# Substitutions in a Minibinder Against Mal d 1

The surface that this binder covered on Mal d 1, the major apple allergen, was made up of a long helix near the C-terminus, a shorter helical segment, part of a strand and several neighbouring loops. It combined hydrophobic side chains with polar and charged ones. The binder, a 65-residue miniprotein, lay against it mainly through its third helix and the short tail beyond. Every structure and binding effect described here was predicted by computation rather than measured.

Target sequence: MGVYTFENEFTSEIPPSRLFKAFVLDADNLIPKIAPQAIKQAEILEGNGGPGTIKKITFGEGSQYGYVKHRIDSIDEASYSYSYTLIEGDALTDTIEKISYETKLVACGSGSTIKSISHYHTKGNIEIKEEHVKVGKEKAHGLFKLIESYLKDHPDAYN

Starting binder sequence: GEDDRIIAEFQRRVANIESYSQEEVEELLQEIEDFYEENKDGNLTSEQKLALLVLIFIALFELPP

Backbone model:
């Protein structure tokens, strides 16, 4: 059993308050609205949206994959910090027990720097290399680019 | 226009993406990303940019974890 840690960072023109509202606080409604083929829905299975909440994210009907479950570990709008753990889904292969994510938005000029850390918890003596997490990093970047584009196109949203 | 036809063709290919191999998904993703990057500072409207980013997002989520 091991833990392998990876860092990721992007920038955005959107200030952290708007980005946190869209990406963290309202993503469950926003993402299925703008990309239903990728994400069909997100639903709370347990909890009220705070720490300990379990969410099930169902991928689109055209997807080769079914769903994933996230547990919210912490959420703090004042510090623009959000952490969650992927506890169930196809990303947890026979060798991965869980994946935790920690994200913080930091003001950068009129926009944001998005800093993320991921922790891959393995079940056995398997090494997780940077190339194995490349797709996950690209998915995160794609999601931020999508939300950024939506916010630029909808200047009244999430102010 | 020509950009609308190209985007519509990408949309048709992405609509059938469930039937693609991983290699085919990666190739389609690369084609859409290349088109977006070459044209994002040119004549694309904000709606066309968003449509392309939606297609990129869909293709990304077809890749294995």
């Amino acid at each position: 059993m091991g833990v392998y840690t990876f860092e990721n960072e992007f920038t955005s023109e959107i200030p952290p308050s708007r980005l946190f509202k869209a990406f963290v606080l309202d993503a469950d409604n926003l993402i299925p609205k703008i990309a239903p083929q990728a994400i069909k829905q997100a639903e709370i299975l347990e909890g009220n949206g705070g720490p300990g909440t379990i969410k099930k994210i169902t991928f689109g009907e055209g997807s080769q994959y079914g769903y994933v479950k996230h547990r919210i570990d912490s959420i703090d709008e004042a510090s623009y910090s959000y952490s969650y753990t992927l506890i169930e889904g196809d990303a947890l292969t026979d060798t991965i027990e869980k994946i935790s994510y920690e994200t913080k938005l930091v003001a950068c000029g009129s926009g944001s720097t998005i800093k993320s850390i991921s922790h891959y918890h393995t079940k056995g003596n398997i090494e997780i290399k940077e190339e194995h997490v490349k797709v996950g990093k690209e998915k995160a970047h794609g999601l931020f680019k999508l939300i950024e584009s939506y916010l630029k196109d909808h200047p009244d949203a999430y102010n | 226009g020509e950009d609308d036809r190209i985007i519509a063709e990408f949309q048709r290919r992405v609509a059938n993406i469930e039937s693609y191999s991983q290699e085919e998904v990666e190739e389609l993703l690369q084609e859409i990303e290349d088109f977006y990057e070459e044209n994002k500072d040119g004549n694309l409207t904000s709606e066309q940019k968003l449509a392309l980013l939606v297609l990129i997002f869909i293709a990304l989520f077809e890749l294995p974890p």

Each mutant was made from the best design so far and compared with it. All substitutions were in the binder.

## 1. L63F

With L63F, predicted binding fell sharply. In the starting design, Leu63 in the binder's tail rested against the target's Val135, and its backbone formed a hydrogen bond to the target's Lys139. The mutant could not be placed reliably on the target, so there were no new contacts to compare. A rigid aromatic ring may have fitted this spot less well than leucine.

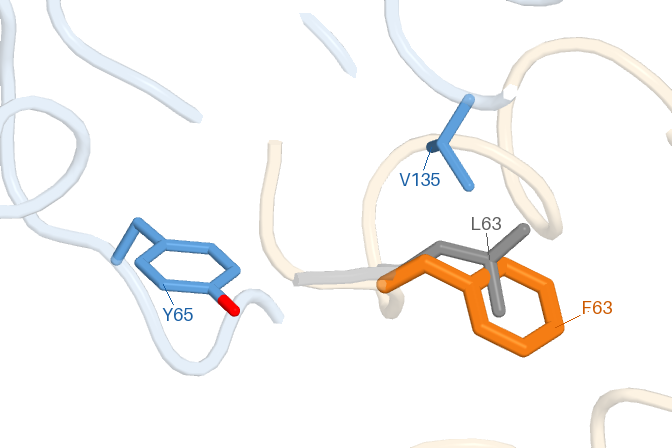
L63F beside the target's Tyr65 and Val135, with the old side chain in gray, the new one in orange and target residues in blue. In every panel, a dashed line is a polar contact in that particular model; the text counts only contacts that most of the models share.

## 2. E18I and L63A

Carrying E18I and L63A, the binder was expected to attach far less firmly. Glu18, in its first helix, had touched the target's Gly62, while Leu63 had met the target's Val135. One substitution replaced a charge with a branched hydrocarbon, and the other trimmed leucine to a methyl group. No dependable model of the complex emerged, and the two effects could not be separated.

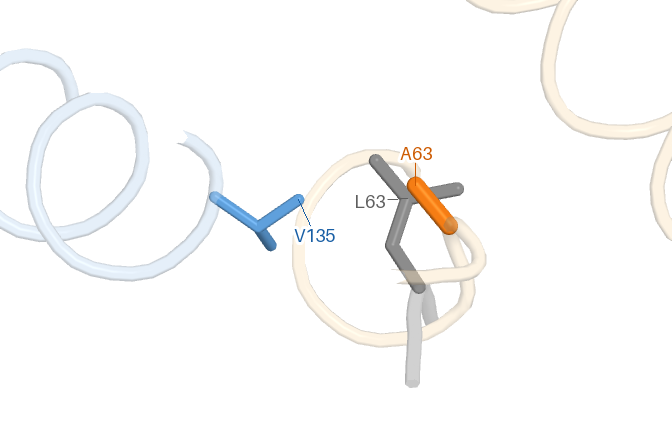
L63A with the target's Val135.

## 3. F57K and F61W

Compared with the starting design, the mutant with F57K and F61W ranked far lower for predicted binding. Both phenylalanines projected from the binder's third helix. Phe57 had nestled among the target's Ile31, Ala35, Ala38, Ile39, Leu143 and Leu146, and Phe61 had lain against the target's Ile39, Phe59 and Lys139.

The mutant's bound position was uncertain. Burying a charged lysine among hydrocarbons is generally costly, and tryptophan needs more room than phenylalanine, so either change could have been responsible.

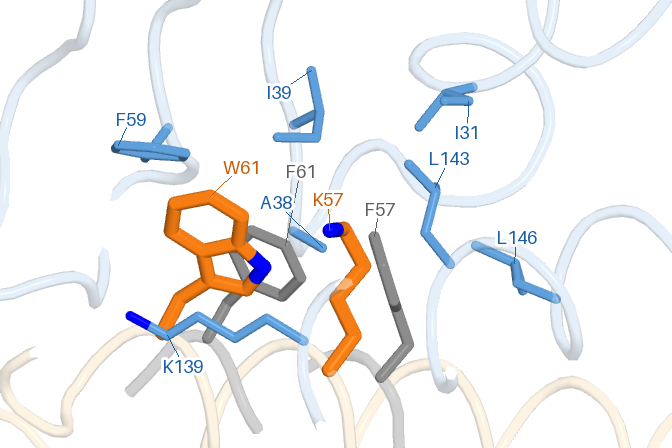
F57K and F61W among the target's Ile31, Ala38, Ile39, Phe59, Lys139, Leu143 and Leu146.

## 4. E62T

The binder was altered by E62T, and its modelled grip tightened greatly. Glu62, at the end of the third helix, had hydrogen-bonded to the target's Ser63 and Gln64 backbone. Threonine only grazed this loop. Elsewhere, the binder's Ser46 and Glu47 gained contacts with the target's Asp153, while its Leu63 left the target's Val135 and its Glu18 approached the like-charged target residue Glu61.

Removing a negative charge near a loop bearing that glutamate may have been worth more than the lost hydrogen bonds. E62T was carried forward.

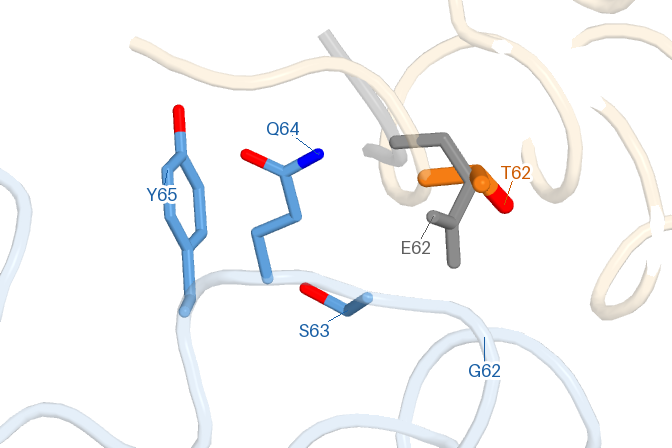
E62T beside the target's Gly62, Ser63, Gln64 and Tyr65.

## 5. L50I

The L50I mutant was predicted to bind much less tightly than the best design so far. Leu50, early in the binder's third helix, had packed against the target's Ser149, Tyr150 and Asp153, with a backbone hydrogen bond to Ser149. Isoleucine lost that bond and the Tyr150 contact, and the binder's Ser46 let go of Asp153. Isoleucine is the same size as leucine but branches closer to the backbone, which suggested that shape mattered here.

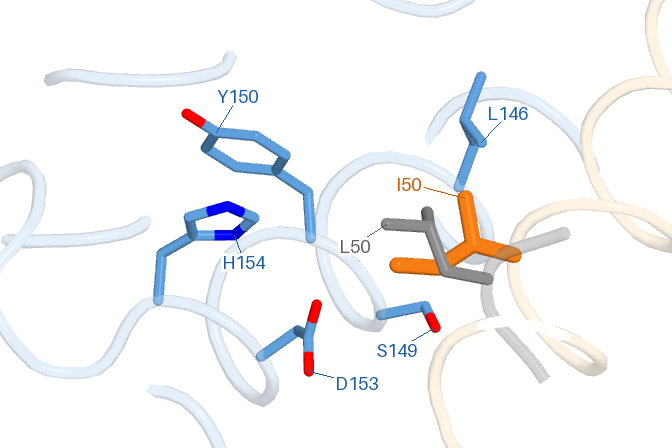
L50I with the target's Leu146, Ser149, Tyr150, Asp153 and His154.

## 6. A15G and F57Y

Once A15G and F57Y were introduced, computed binding became much weaker. The binder's Ala15 had just brushed the target's Gln37, and glycine made no lasting contact. Tyr57 met the target's Ala38, Gly142, Leu143 and Leu146, but missed Ile31, Ala35 and Ile39. The backbone hydrogen bond between the binder's Val14 and the target's Gln37 also disappeared. Tyrosine's hydroxyl may have suited the hydrophobic pocket poorly, or glycine may have loosened the first helix.

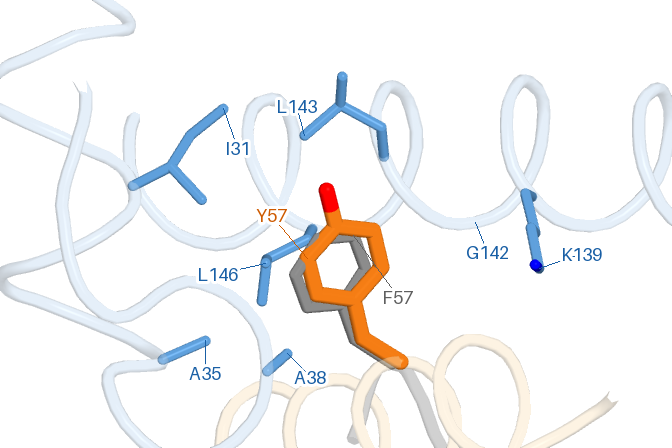
F57Y among the target's Ile31, Ala35, Ala38, Lys139, Gly142, Leu143 and Leu146.

## 7. L50R and L63A

With L50R and L63A, predicted binding dropped steeply. Arg50 formed a salt bridge with the target's Asp153, but gave up leucine's contact with the target's Tyr150 and its backbone bond to Ser149. The binder's Ser46 and Glu47 lost their own bonds to Asp153. In the tail, Ala63 scarcely reached the target's Lys139, where leucine had made a backbone hydrogen bond. The new salt bridge apparently could not offset the combined losses.

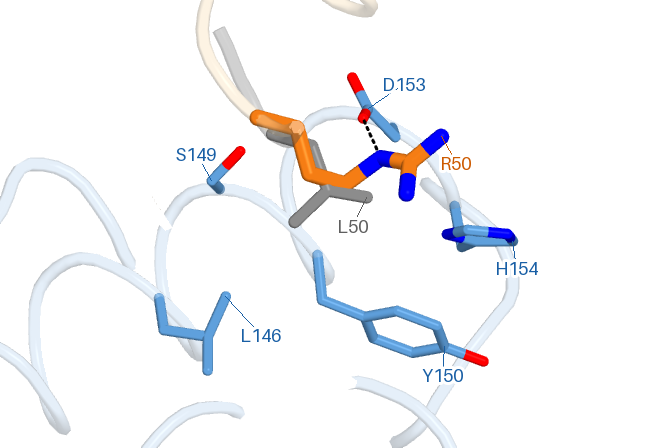
L50R with the target's Leu146, Ser149, Tyr150, Asp153 and His154.

## 8. V54L

Carrying V54L, the binder was expected to attach more firmly. In the best design so far, Val54, midway along the third helix, had touched the target's Leu146. Leucine kept that contact and also reached the target's Ala35. The longer side chain probably filled the hydrophobic space between them more completely. V54L was carried forward alongside E62T.

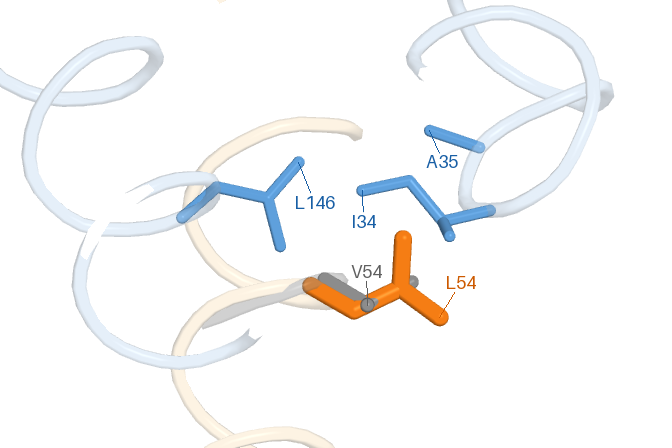
V54L with the target's Ile34, Ala35 and Leu146.

## 9. E47W

Set against the best design so far, the E47W mutant ranked lower for predicted binding. Glu47, near the start of the binder's third helix, had made a backbone hydrogen bond to the target's Asp153. Tryptophan hardly touched that residue, and the binder's Ser46 stopped packing against it, although its Pro65 gained a contact with the target's Asp90. The bulky ring may have disturbed the seating of this end of the helix.

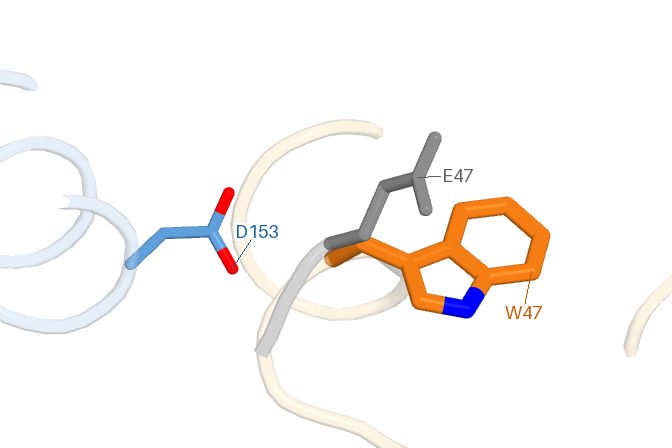
E47W near the target's Asp153.

## 10. L53M and L60H

The binder received L53M and L60H, and its modelled grip loosened greatly. Leu53 had touched the target's Lys145, and methionine extended this to Leu146 and Ser149. Further along the third helix, Leu60 had lain against the target's Glu138 and Lys139, whereas histidine made only a backbone hydrogen bond to Lys139. The binder's Leu50 also lost its bond to the target's Ser149, and its Phe57 no longer reached the target's Ile31. Lost packing at position 60 was a plausible cause, but neither substitution was tested alone.

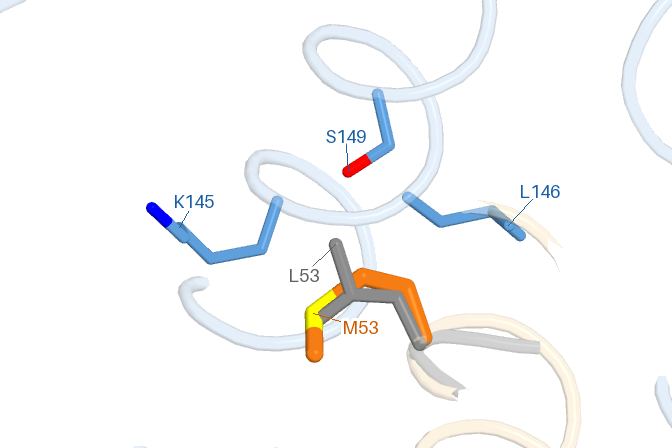
L53M with the target's Lys145, Leu146 and Ser149.

## 11. L63A

The L63A mutant was predicted to bind far less tightly than the best design so far. Alanine lost leucine's backbone hydrogen bond to the target's Lys139 and only skimmed the target's Tyr65. The binder's Phe61 gained contacts, but its Val14 lost the bond to the target's Gln37. Tested alone here, L63A was enough for a large loss. Together with L63F, it suggested that leucine's size and shape helped position the tail's backbone.

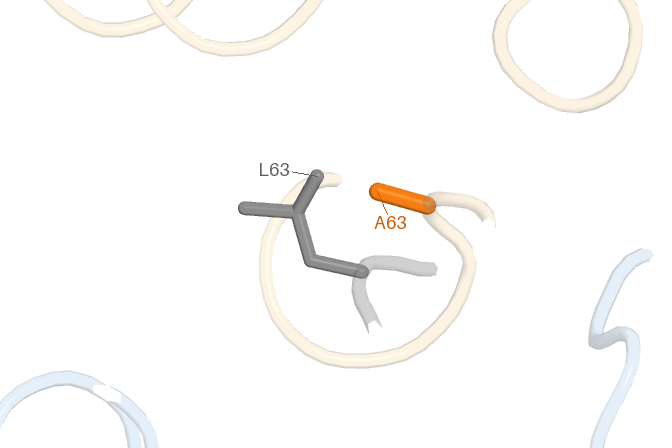
L63A, with no target residue close enough to be drawn.

## 12. A15E and L60Q

Once A15E and L60Q were introduced, the design became a much weaker binder in the prediction. Glu15, like alanine before it, made only glancing contact with the target's Gln37. Gln60 exchanged leucine's packing against the target's Glu138 and Lys139 for a hydrogen bond to the Glu138 backbone. Those charged residues have hydrocarbon stems that may favor a nonpolar partner, although a cost from A15E could not be excluded.

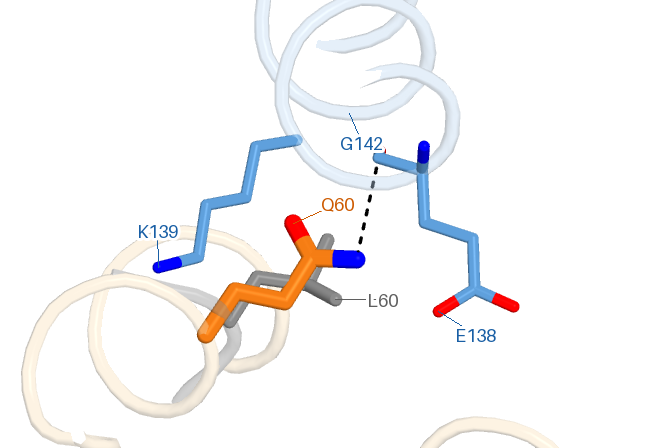
L60Q with the target's Glu138, Lys139 and Gly142.

## 13. E18K

With E18K, computed binding went down. The binder's Glu18 had rested against the target's Glu61 and Gly62. Lysine formed a salt bridge with Glu61 but lost Gly62, and farther away the binder's Ser46 and Glu47 lost contacts with the target's Asp153. The local charge pairing did not explain the result, which may have reflected a shift in how the whole binder sat.

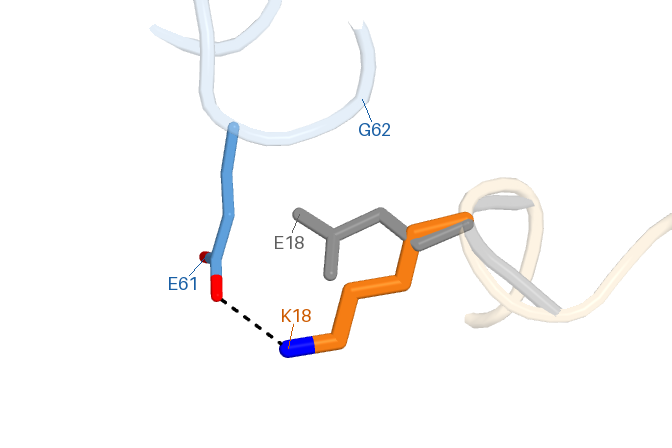
E18K beside the target's Glu61 and Gly62.

## 14. F57L

Carrying F57L, the binder was expected to attach less firmly. Leucine touched the target's Ala38, Gly142 and Leu143, but missed Ile31, Ala35, Ile39 and Leu146, which the ring had reached. Backbone hydrogen bonds to the target's Gln37 and Asp153 were lost too. Leucine preserved the hydrophobic character, but may have left part of the pocket empty with too little compensation from its neighbours.

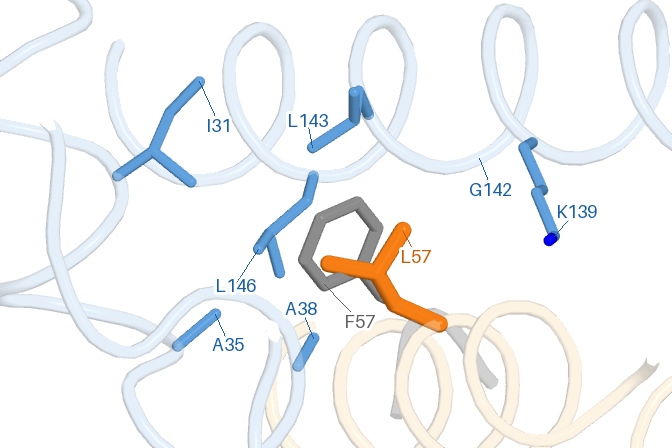
F57L among the target's Ile31, Ala35, Ala38, Lys139, Gly142, Leu143 and Leu146.

## 15. L50I

Compared with the best design so far, which now included V54L, the L50I mutant ranked far lower for predicted binding. Isoleucine again lost the contact with the target's Tyr150 and the backbone bond to Ser149, while the binder's Ser46 and Glu47 lost their bonds to the target's Asp153. The same result in a second background strengthened the case for leucine's shape at this position.

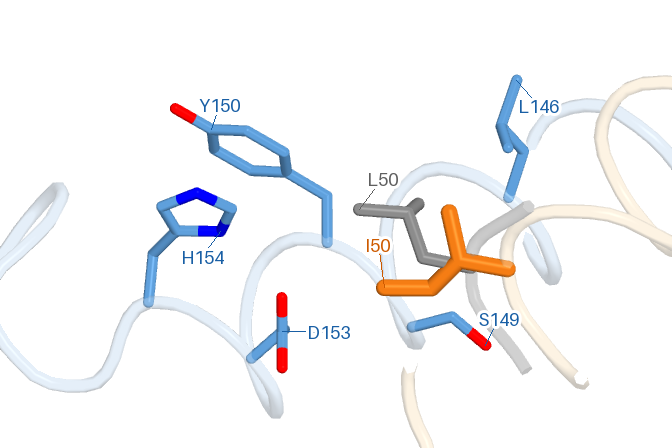
L50I beside the target's Leu146, Ser149, Tyr150, Asp153 and His154.

## 16. F57V and P65Q

The binder was altered by F57V and P65Q, and its modelled grip stayed about as it was. Val57 touched only the target's Gly142, Leu143 and Leu146. At the binder's tip, Gln65 met the target's Ala91, whereas proline had met Tyr65.

The binder's Leu53 gained a contact with the target's Leu146, and its Phe61 with the target's Ala38 and Leu143. This repacking, or P65Q, may have made up for the missing ring. The contacts did not settle why this pair fared better than F57L, and neither substitution was kept.

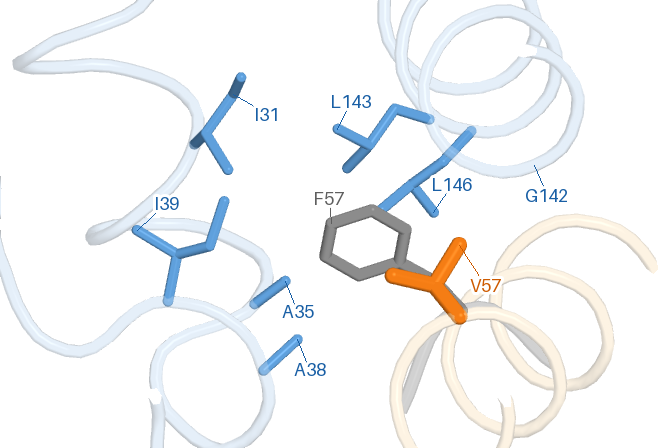
F57V among the target's Ile31, Ala35, Ala38, Ile39, Gly142, Leu143 and Leu146.

## 17. E47A and T62R

The mutant with E47A and T62R was predicted to bind more tightly than the best design so far. Ala47 kept the backbone hydrogen bond to the target's Asp153. Arg62 hydrogen-bonded to the backbone of the target's Gly62, which threonine had simply leaned against, and the binder's Glu18 stopped touching the target's Glu61. Both substitutions made the binder less negative near acidic target residues, which may have helped, though their shares were unknown. Both were kept.

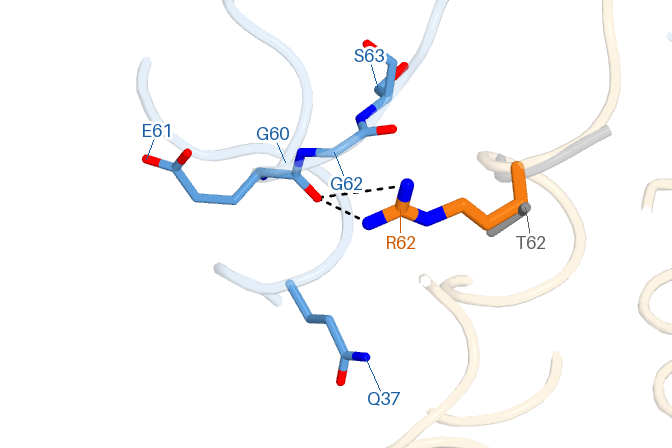
T62R with the target's Gln37, Gly60, Glu61, Gly62 and Ser63.

## The resulting design

The best design overall carried E47A, V54L and E62R, the last reached by way of threonine. It ranked far above the start for predicted binding, and its interface was modelled with confidence.

Final binder sequence: GEDDRIIAEFQRRVANIESYSQEEVEELLQEIEDFYEENKDGNLTSAQKLALLLLIFIALFRLPP

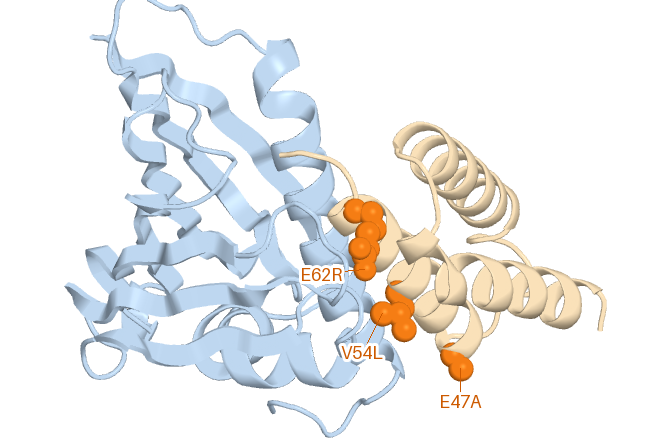
The whole final complex, with the target in pale blue, the binder in pale orange and the side chains that differ from the start as orange spheres.

## What Mal d 1 wanted from a binder

The predictions favored a hydrophobic face along the binder's third helix. Leucine at position 50 reached the target's Tyr150, and leucine at 54 spanned the target's Ala35 and Leu146. Phenylalanine at 57 did better than leucine, although valine was tolerated together with P65Q. In the tail, position 63 favored leucine over both alanine and phenylalanine. The binder's Leu60 and Phe61 also seemed worth keeping, on the weaker evidence of paired substitutions.

At the ends of that helix, the predictions favored a non-acidic residue at 62, and the best combination was arginine there with a small alanine at 47, preserving the hydrogen bonds to the target's Asp153. They disfavored tryptophan at 47, isoleucine at 50 and lysine at 18, as well as every pair that put a more polar side chain on the hydrophobic face. New salt bridges brought no predicted gain in mutants that gave up existing packing and backbone hydrogen bonds.